The binder covers a mixed surface on UPF0260 protein PA1299: an extended stretch near the target's C-terminus that is rich in hydrophobic side chains, the strands and acidic loop beside it, and neighbouring loops that carry arginines. It is a minibinder of 93 residues. All structures here are computed, and every gain or loss in binding is a prediction that no experiment has checked.

Target sequence: MAAKVEPFWKRKTLAQLDQDEWESLCDGCGLCCLQKLEDEDDGSVYYTRIACKLLDLQSCRCTNYAERIRFVPDCIQLTPAQADEFQWLPPTCGYRLVAEGKDLPLWHHLVCGDPERVHKERISQSGRMLSETQVAEDDWEDYLIFRAG

Starting binder sequence: SFEEMSDEELLEYIYENGYNEKAIAFFIRRKFKDYFSEEQLDDIEDMVDRMLPYDRVDLVKAVTSEDGVENLREYYDLFRDMMARAKRRKRRR

The two are predicted to dock like this:
């Protein structure tokens, strides 16, 4: 029987990925670009549906990725060196899954070839977000995402 | 329409359609209407709408278990606590 050629994210360590391969792990879910609130009493962190001003709310992609730090100094930058710290990312996040040695979901564009499937299957926050330019910060608490855990 | 589905049919729809939040909310409202007030059921619908897809998998397992009512009440209490405690925020860096 012919040996199956493994995809790059199974063949290579994270450090071996080139920039295009690294960037392609993003599934477009939009969660890492959402604003977060911290409870002042116990430090619990809550995601909101309020998105970074640079995020395209339908594609869940940054509209100015190359210069994002210039406009959003606090922008999260995921690097392979941080892989041991990826547990804060969604369990379906491509970066977290590959760092943990797990398979990508069938709806991931690297598996199915369709970058829109993450949106069609309602995995992403596409169409569920408001830009931070549209909502006063005092109102962000009205847009909390609920996590039971 | 969800109104025309039995609970079993609706649950099957949920499993097959990405744990759709509207289907879950309808299932919960119909199944648990005798255990929660209409205001609580409205809050639970809001809770489900605010949940991520993979968390909805756990919710459905919890509410279809033998302890479904108690489990749903625990989710409801956690949701209400989150909403009550998030009145002041600090942007996390």
């Amino acid at each position: 029987m012919a040996a199956k050629v493994e995809p790059f994210w199974k063949r290579k360590t994270l450090a071996q990925l080139d920039q295009d391969e690294w960037e392609s792990l993003c599934d477009g879910c939009g969660l890492c670009c959402l604003q977060k609130l911290e409870d002042e009493d116990d430090g619990s962190v809550y995601y909101t549906r309020i998105a970074c001003k640079l995020l395209d709310l339908q594609s869940c992609r940054c509209t100015n990725y190359a210069e994002r730090i210039r406009f959003v100094p606090d922008c999260i930058q995921l690097t392979p060196a941080q892989a041991d710290e990826f547990q804060w990312l969604p369990p379906t996040c491509g970066y977290r899954l590959v760092a943990e040695g797990k398979d990508l979901p069938l709806w991931h564009h690297l598996v199915c070839g369709d970058p829109e499937r993450v949106h069609k299957e309602r995995i992403s926050q596409s169409g569920r977000m408001l830009s931070e330019t549209q909502v006063a910060e005092d109102d962000w608490e009205d847009y909390l995402i609920f996590r039971a855990g | 329409s969800f109104e025309e589905m039995s609970d079993e049919e609706l649950l099957e729809y949920i499993y097959e359609n990405g744990y759709n939040e509207k289907a879950i909310a309808f299932f919960i409202r119909r199944k648990f209407k005798d255990y929660f007030s209409e205001e609580q059921l409205d809050d639970i619908e809001d809770m489900v709408d605010r949940m991520l897809p993979y968390d909805r998998v756990d919710l459905v397992k919890a509410v279809t278990s033998e302890d479904g009512v108690e489990n749903l009440r625990e989710y409801y209490d956690l949701f209400r606590d989150m909403m009550a405690r998030a009145k002041r925020r600090k942007r996390r860096r």

In the starting model, the binder's Met47, Met51, Leu78, Phe79 and Met82 gather around the target's Phe146, while binder Arg50 hydrogen bonds to the backbone of the same stretch. Binder Glu21, Asp49 and Asp55 pair with target arginines, and the basic end of the binder's fifth helix runs along the target's strands. Each round tests a substitution against the baseline, the best design so far, which at first is the starting sequence.

## Round 1: A86L

With A86L, predicted binding is unchanged. Ala86, in the binder's fifth helix, rests against the target's Leu144. Leucine keeps that contact and also reaches target Tyr46, but the added hydrophobic surface brings no evident benefit. The baseline keeps alanine.

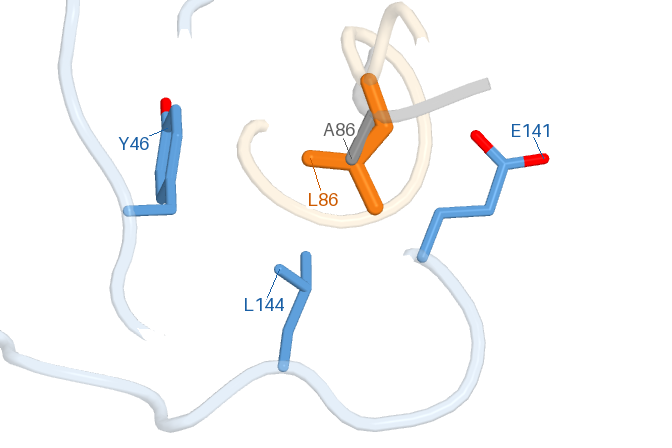
A86L is shown with Tyr46, Glu141 and Leu144, with the old side chain in gray, the new one in orange and the target's residues in blue. Dashes in these pictures mark polar contacts in a single prediction; the text follows the consensus of the predictions, so the two can differ.

## Round 2: R56G

R56G leaves predicted binding where it was. Arg56, in the fourth helix, lies near another positive charge, the target's Arg128, whereas glycine makes no lasting contact. Elsewhere, binder Arg88 gains a salt bridge to target Asp41. Any repulsion relieved may be small, or offset by glycine's poor helix propensity. Arg56 stays.

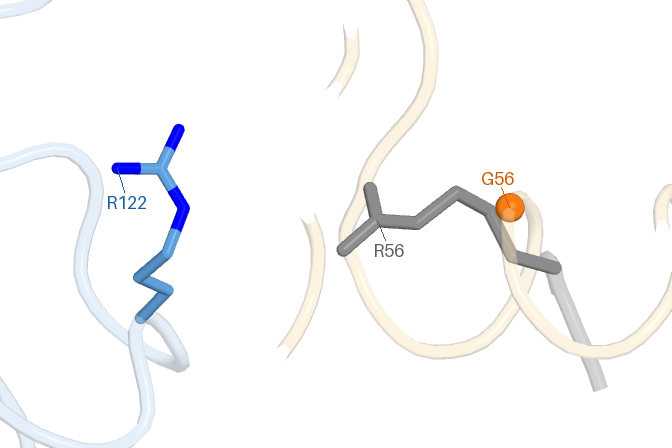
The R56G substitution is shown with the target's Arg122.

## Round 3: K87R

Predicted binding is also unchanged by K87R. In the fifth helix, lysine and arginine alike only graze the target's Glu141, so one positive charge replaces another at the margin of the interface. A few nonpolar contacts appear elsewhere, including binder Tyr54 with target Leu31, but the substitution is not carried forward.

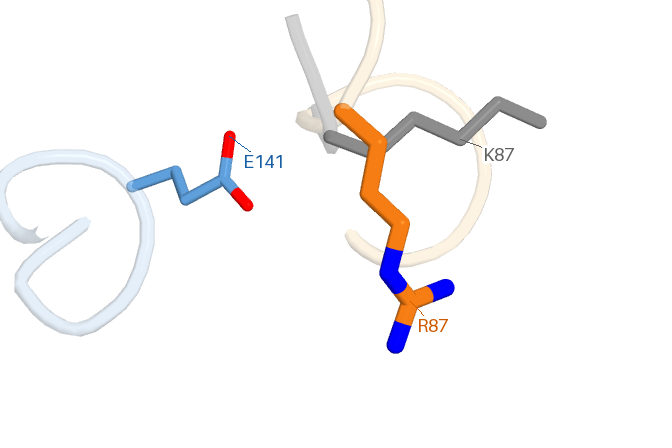
Position 87 is shown before and after K87R, beside the target's Glu141.

## Round 4: R91Q

The R91Q variant is predicted to bind more tightly. Arg91, near the end of the fifth helix, hydrogen bonds to the target's Gln35. Glutamine instead lies against target Lys36 and Val45 and hydrogen bonds to Lys36, including a link from backbone to backbone. Binder Lys87 also gains a backbone hydrogen bond with target Glu40, while binder Arg89 leaves target Leu37.

A shorter, uncharged side chain plausibly settles beside a lysine more readily than arginine does, letting this end of the binder lie along the target's main chain. R91Q enters the baseline.

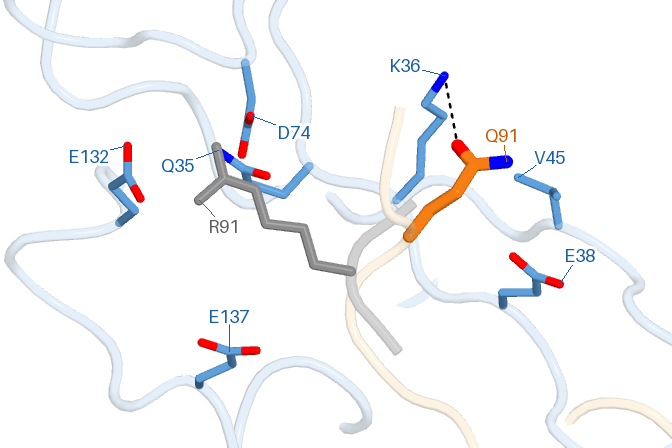
R91Q is shown among target residues that include Gln35, Lys36, Glu38 and Val45.

## Round 5: Q91H

Q91H makes no appreciable difference to predicted binding. Histidine preserves the backbone pairing with the target's Lys36 and the contact with Val45, and adds a contact with Leu37 and a hydrogen bond to Glu38. Both side chains are polar and largely neutral, which may explain why they serve equally well. Gln91 is retained.

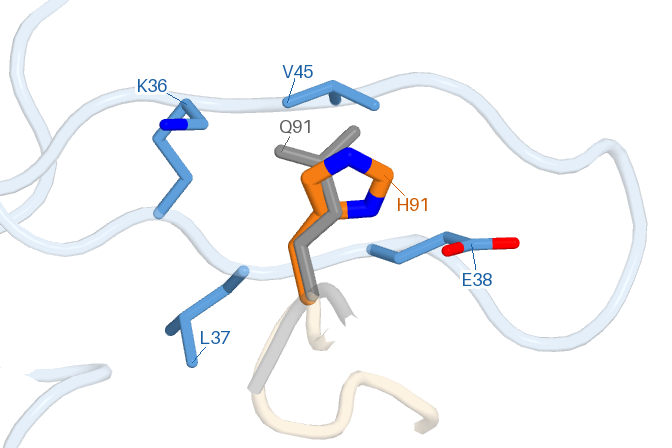
Q91H is shown with the target's Lys36, Leu37, Glu38 and Val45.

## Round 6: L52S

With L52S, predicted binding is sharply reduced. Leu52 sits in the loop between the binder's third and fourth helices and nestles among the target's Leu31, Ile145 and Arg147. Serine holds none of these contacts, and binder Asp55 no longer lies against Arg147. A new contact between binder Arg50 and target Ile145 does not compensate.

The likely reason is that two aliphatic residues and the hydrocarbon stem of an arginine form a hydrophobic recess, which a small hydroxyl side chain cannot fill. The baseline keeps Leu52.

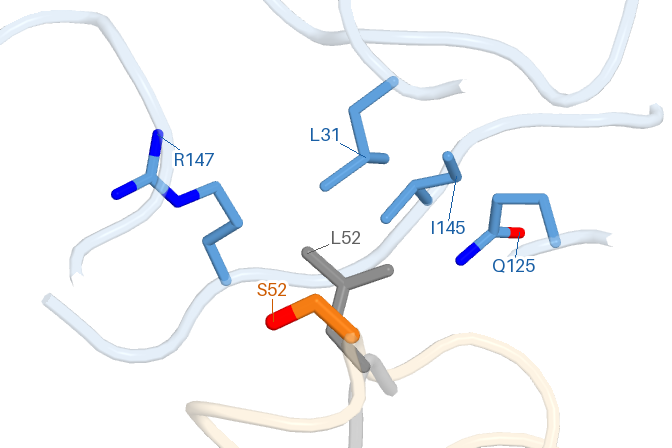
L52S is shown with the target's Leu31, Gln125, Ile145 and Arg147.

## Round 7: L78M

The L78M variant is predicted to bind about as well as the baseline. From the fifth helix, either side chain touches the target's Phe146 and Ala148. Methionine is more flexible than leucine but similar in size and also hydrophobic, which appears sufficient here. Leu78 remains.

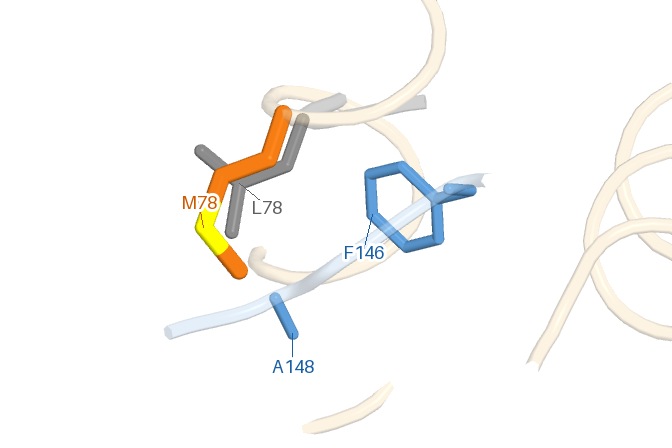
L78M is shown beside the target's Phe146 and Ala148.

## Round 8: P53F

Predicted binding is improved by P53F. Pro53, at the start of the fourth helix, contacts the target's Ile123, and phenylalanine has the same partner. Nearby, binder Arg56 gains a hydrogen bond to the backbone of target Arg122, while binder Leu78 loses touch with target Ala148.

The aromatic ring may cover more of the isoleucine, and removing proline's constraint on the backbone may help Arg56 reach the target. The contacts cannot separate these explanations. P53F joins R91Q in the baseline.

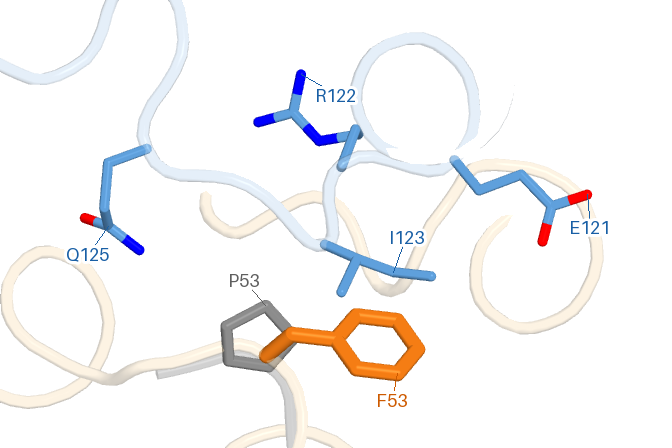
P53F is shown with the target's Glu121, Arg122, Ile123 and Gln125.

## Round 9: Y54D

Y54D improves predicted binding. In the baseline, Tyr54 of the fourth helix leans on the target's Pro90, Pro91 and Arg147 and hydrogen bonds to that arginine. Aspartate gives up Pro90, keeps Pro91 and forms a salt bridge with Arg147, which binder Asp55 also engages. Farther away, salt bridges appear from binder Arg89 to target Glu141 and from binder Lys90 to target Asp139 and Asp142.

A carboxylate beside Arg147 seems worth more than the lost aromatic surface, although the distant changes may contribute. The baseline becomes P53F/Y54D/R91Q.

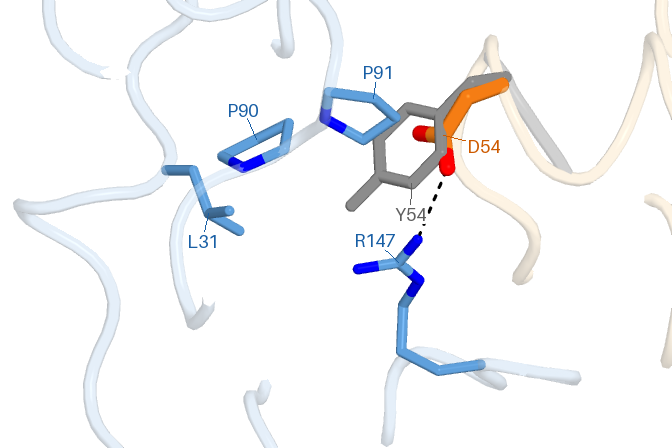
Y54D is shown with the target's Leu31, Pro90, Pro91 and Arg147.

## Round 10: F79L

The F79L variant is predicted to bind more weakly. Phe79, in the fifth helix, belongs to the cluster around the target's Phe146, and leucine still touches that ring. Binder Tyr75 now contacts it too, and binder Arg85 gains a hydrogen bond to target Tyr46, while binder Lys90 loses its salt bridge to target Asp139.

These changes do not clearly explain the loss. Possibly a smaller, nonaromatic side chain fits less snugly against Phe146 or supports the cluster less well. Phe79 is kept.

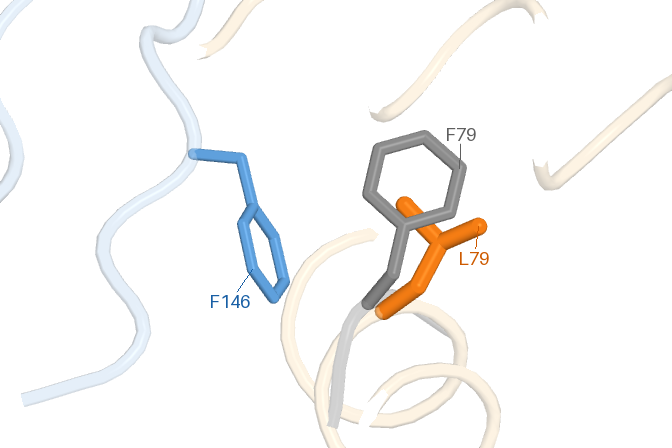
F79L is shown next to the target's Phe146.

## Round 11: L52I

For L52I, predicted binding holds steady. Isoleucine reaches the same target residues as leucine: Leu31, Ile145 and Arg147. Binder Asp54 trades its salt bridge with Arg147 for a hydrogen bond to target Thr92, so that particular bridge appears replaceable. Set beside serine, the result suggests that position 52 needs hydrophobic bulk but tolerates different branching. Leucine stays in the baseline.

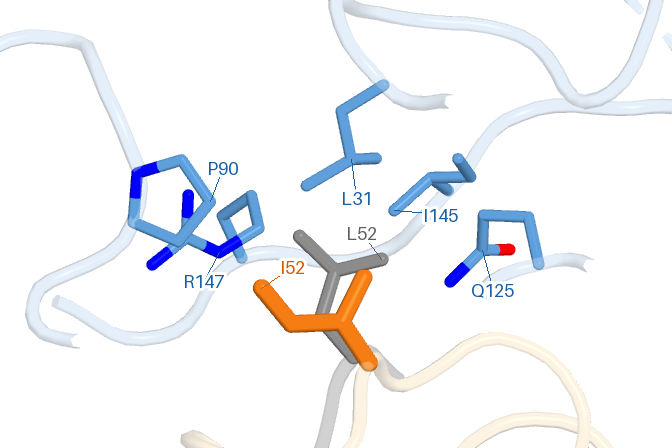
L52I is shown with the target's Leu31, Pro90, Gln125, Ile145 and Arg147.

## Round 12: K90R

K90R neither improves nor reduces predicted binding. Lys90, late in the fifth helix, pairs with the target's Asp139 and Asp142. Arginine pairs with Glu132 and Glu137 instead and lies against Trp140. The surrounding tail rearranges: binder Arg89 and Arg92 lose their salt bridges to target Glu141 and Glu40, and binder Lys87 takes up a backbone hydrogen bond with Glu40. This acidic surface seems to offer comparable alternatives to a basic tail. Lys90 is retained.

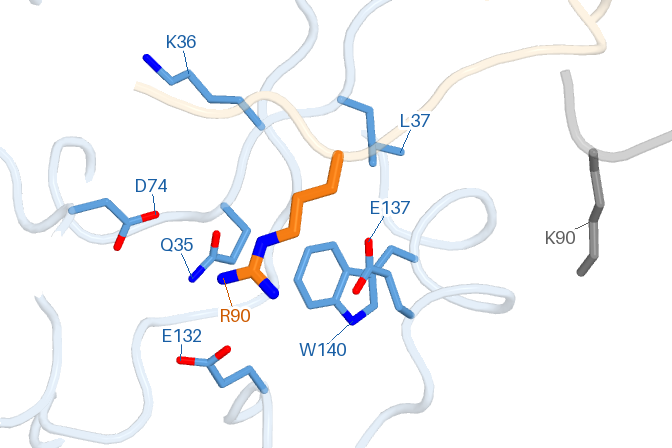
K90R is shown with the old binder superimposed on the new pose, near target residues including Glu132, Glu137 and Trp140.

## Round 13: N20D

Predicted binding is unchanged with N20D. Asn20, in the loop before the second helix, touches the target's Arg122, and aspartate adds a salt bridge to it. Binder Glu21 already pairs with this arginine, so another carboxylate may add little once the cost of shedding water is paid. The baseline keeps asparagine.

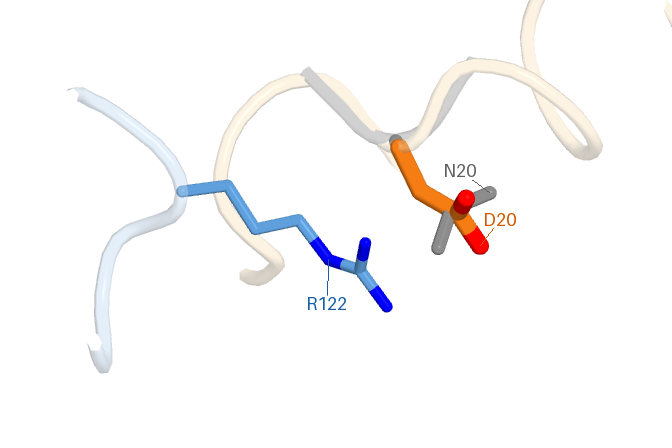
N20D is shown beside the target's Arg122.

## Round 14: R85K

The R85K variant matches the baseline in predicted binding. Arg85, in the fifth helix, forms salt bridges with the target's Asp39 and Asp42. Lysine keeps the bridge to Asp42, stays in contact with Asp39 and hydrogen bonds to Tyr46. Either positive side chain appears to suit this acidic patch, and Arg85 stays.

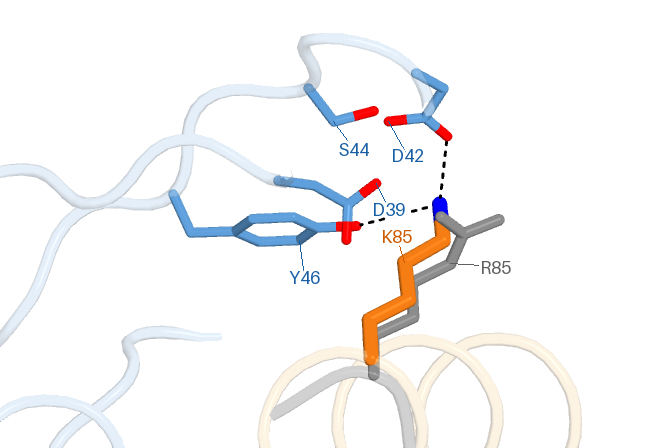
R85K is shown with the target's Asp39, Asp42, Ser44 and Tyr46.

## Round 15: E74K

E74K has no clear effect on predicted binding. Neither glutamate nor lysine at this position in the fifth helix maintains contact with the target, which probably explains why even a charge reversal goes unnoticed. Glu74 remains.

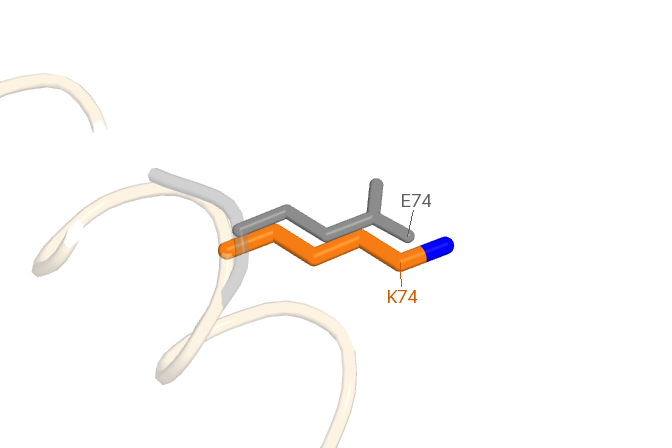
E74K is shown alone, with no target residue near enough to draw.

## Round 16: A86Q

A86Q leaves predicted binding unchanged. Ala86 by now only brushes the target's Glu141 and Leu144, and glutamine finds no consistent partner. The tail shifts again, with binder Lys87 engaging target Glu40 while binder Arg89 and Lys90 lose salt bridges to target Glu141 and Asp139. Since leucine also made no difference, position 86 appears permissive. Alanine is kept.

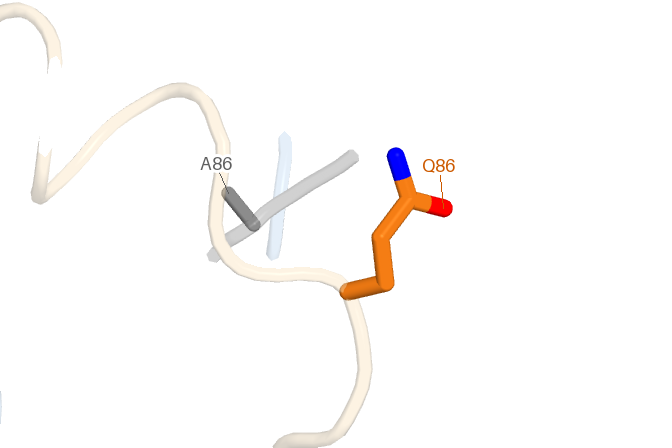
A86Q is shown with the old binder superimposed on the new pose and no target residue within drawing distance.

## The resulting design

The best design is P53F/Y54D/R91Q. Its interface is modelled with confidence, and it is predicted to bind much more tightly than the starting binder.

Final binder sequence: SFEEMSDEELLEYIYENGYNEKAIAFFIRRKFKDYFSEEQLDDIEDMVDRMLFDDRVDLVKAVTSEDGVENLREYYDLFRDMMARAKRRKQRR

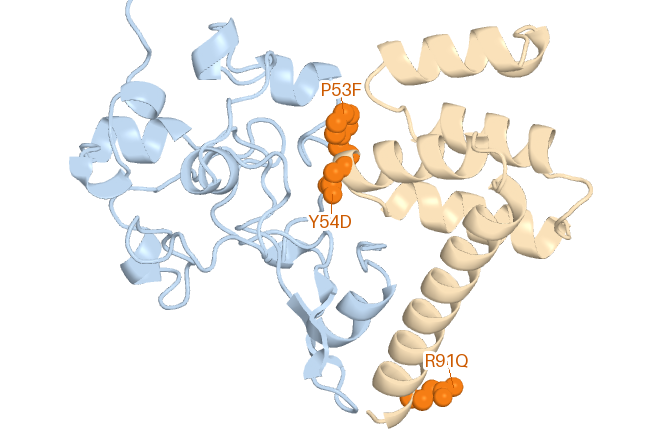
The whole final complex is shown with the target in pale blue, the binder in pale orange and the side chains that differ from the start as orange spheres.

## What this target wants from a binder

The predictions favor a hydrophobic centre. Binder position 52 needs a bulky aliphatic side chain, leucine or isoleucine, against the target's Leu31, Ile145 and Arg147. Around target Phe146, phenylalanine is preferred at binder position 79, while position 78 accepts leucine or methionine. The binder's Met47, Met51 and Met82 and the backbone pairing of Arg50 complete this centre in the model, though none was varied.

Next to it, the predictions favor phenylalanine at binder position 53, against target Ile123, and aspartate at 54, near target Arg147. At binder position 91 they favor glutamine or histidine over arginine. Gln91 has no persistent target contact in the final model, however, so its benefit cannot be tied firmly to Lys36.

Binder positions 85 and 90 face acidic patches and accept either lysine or arginine, and the substitutions tried at 20, 56, 74, 86 and 87 make little predicted difference. What the predictions advise against is a small polar residue at 52, above all, and replacing the aromatic ring at 79 with leucine.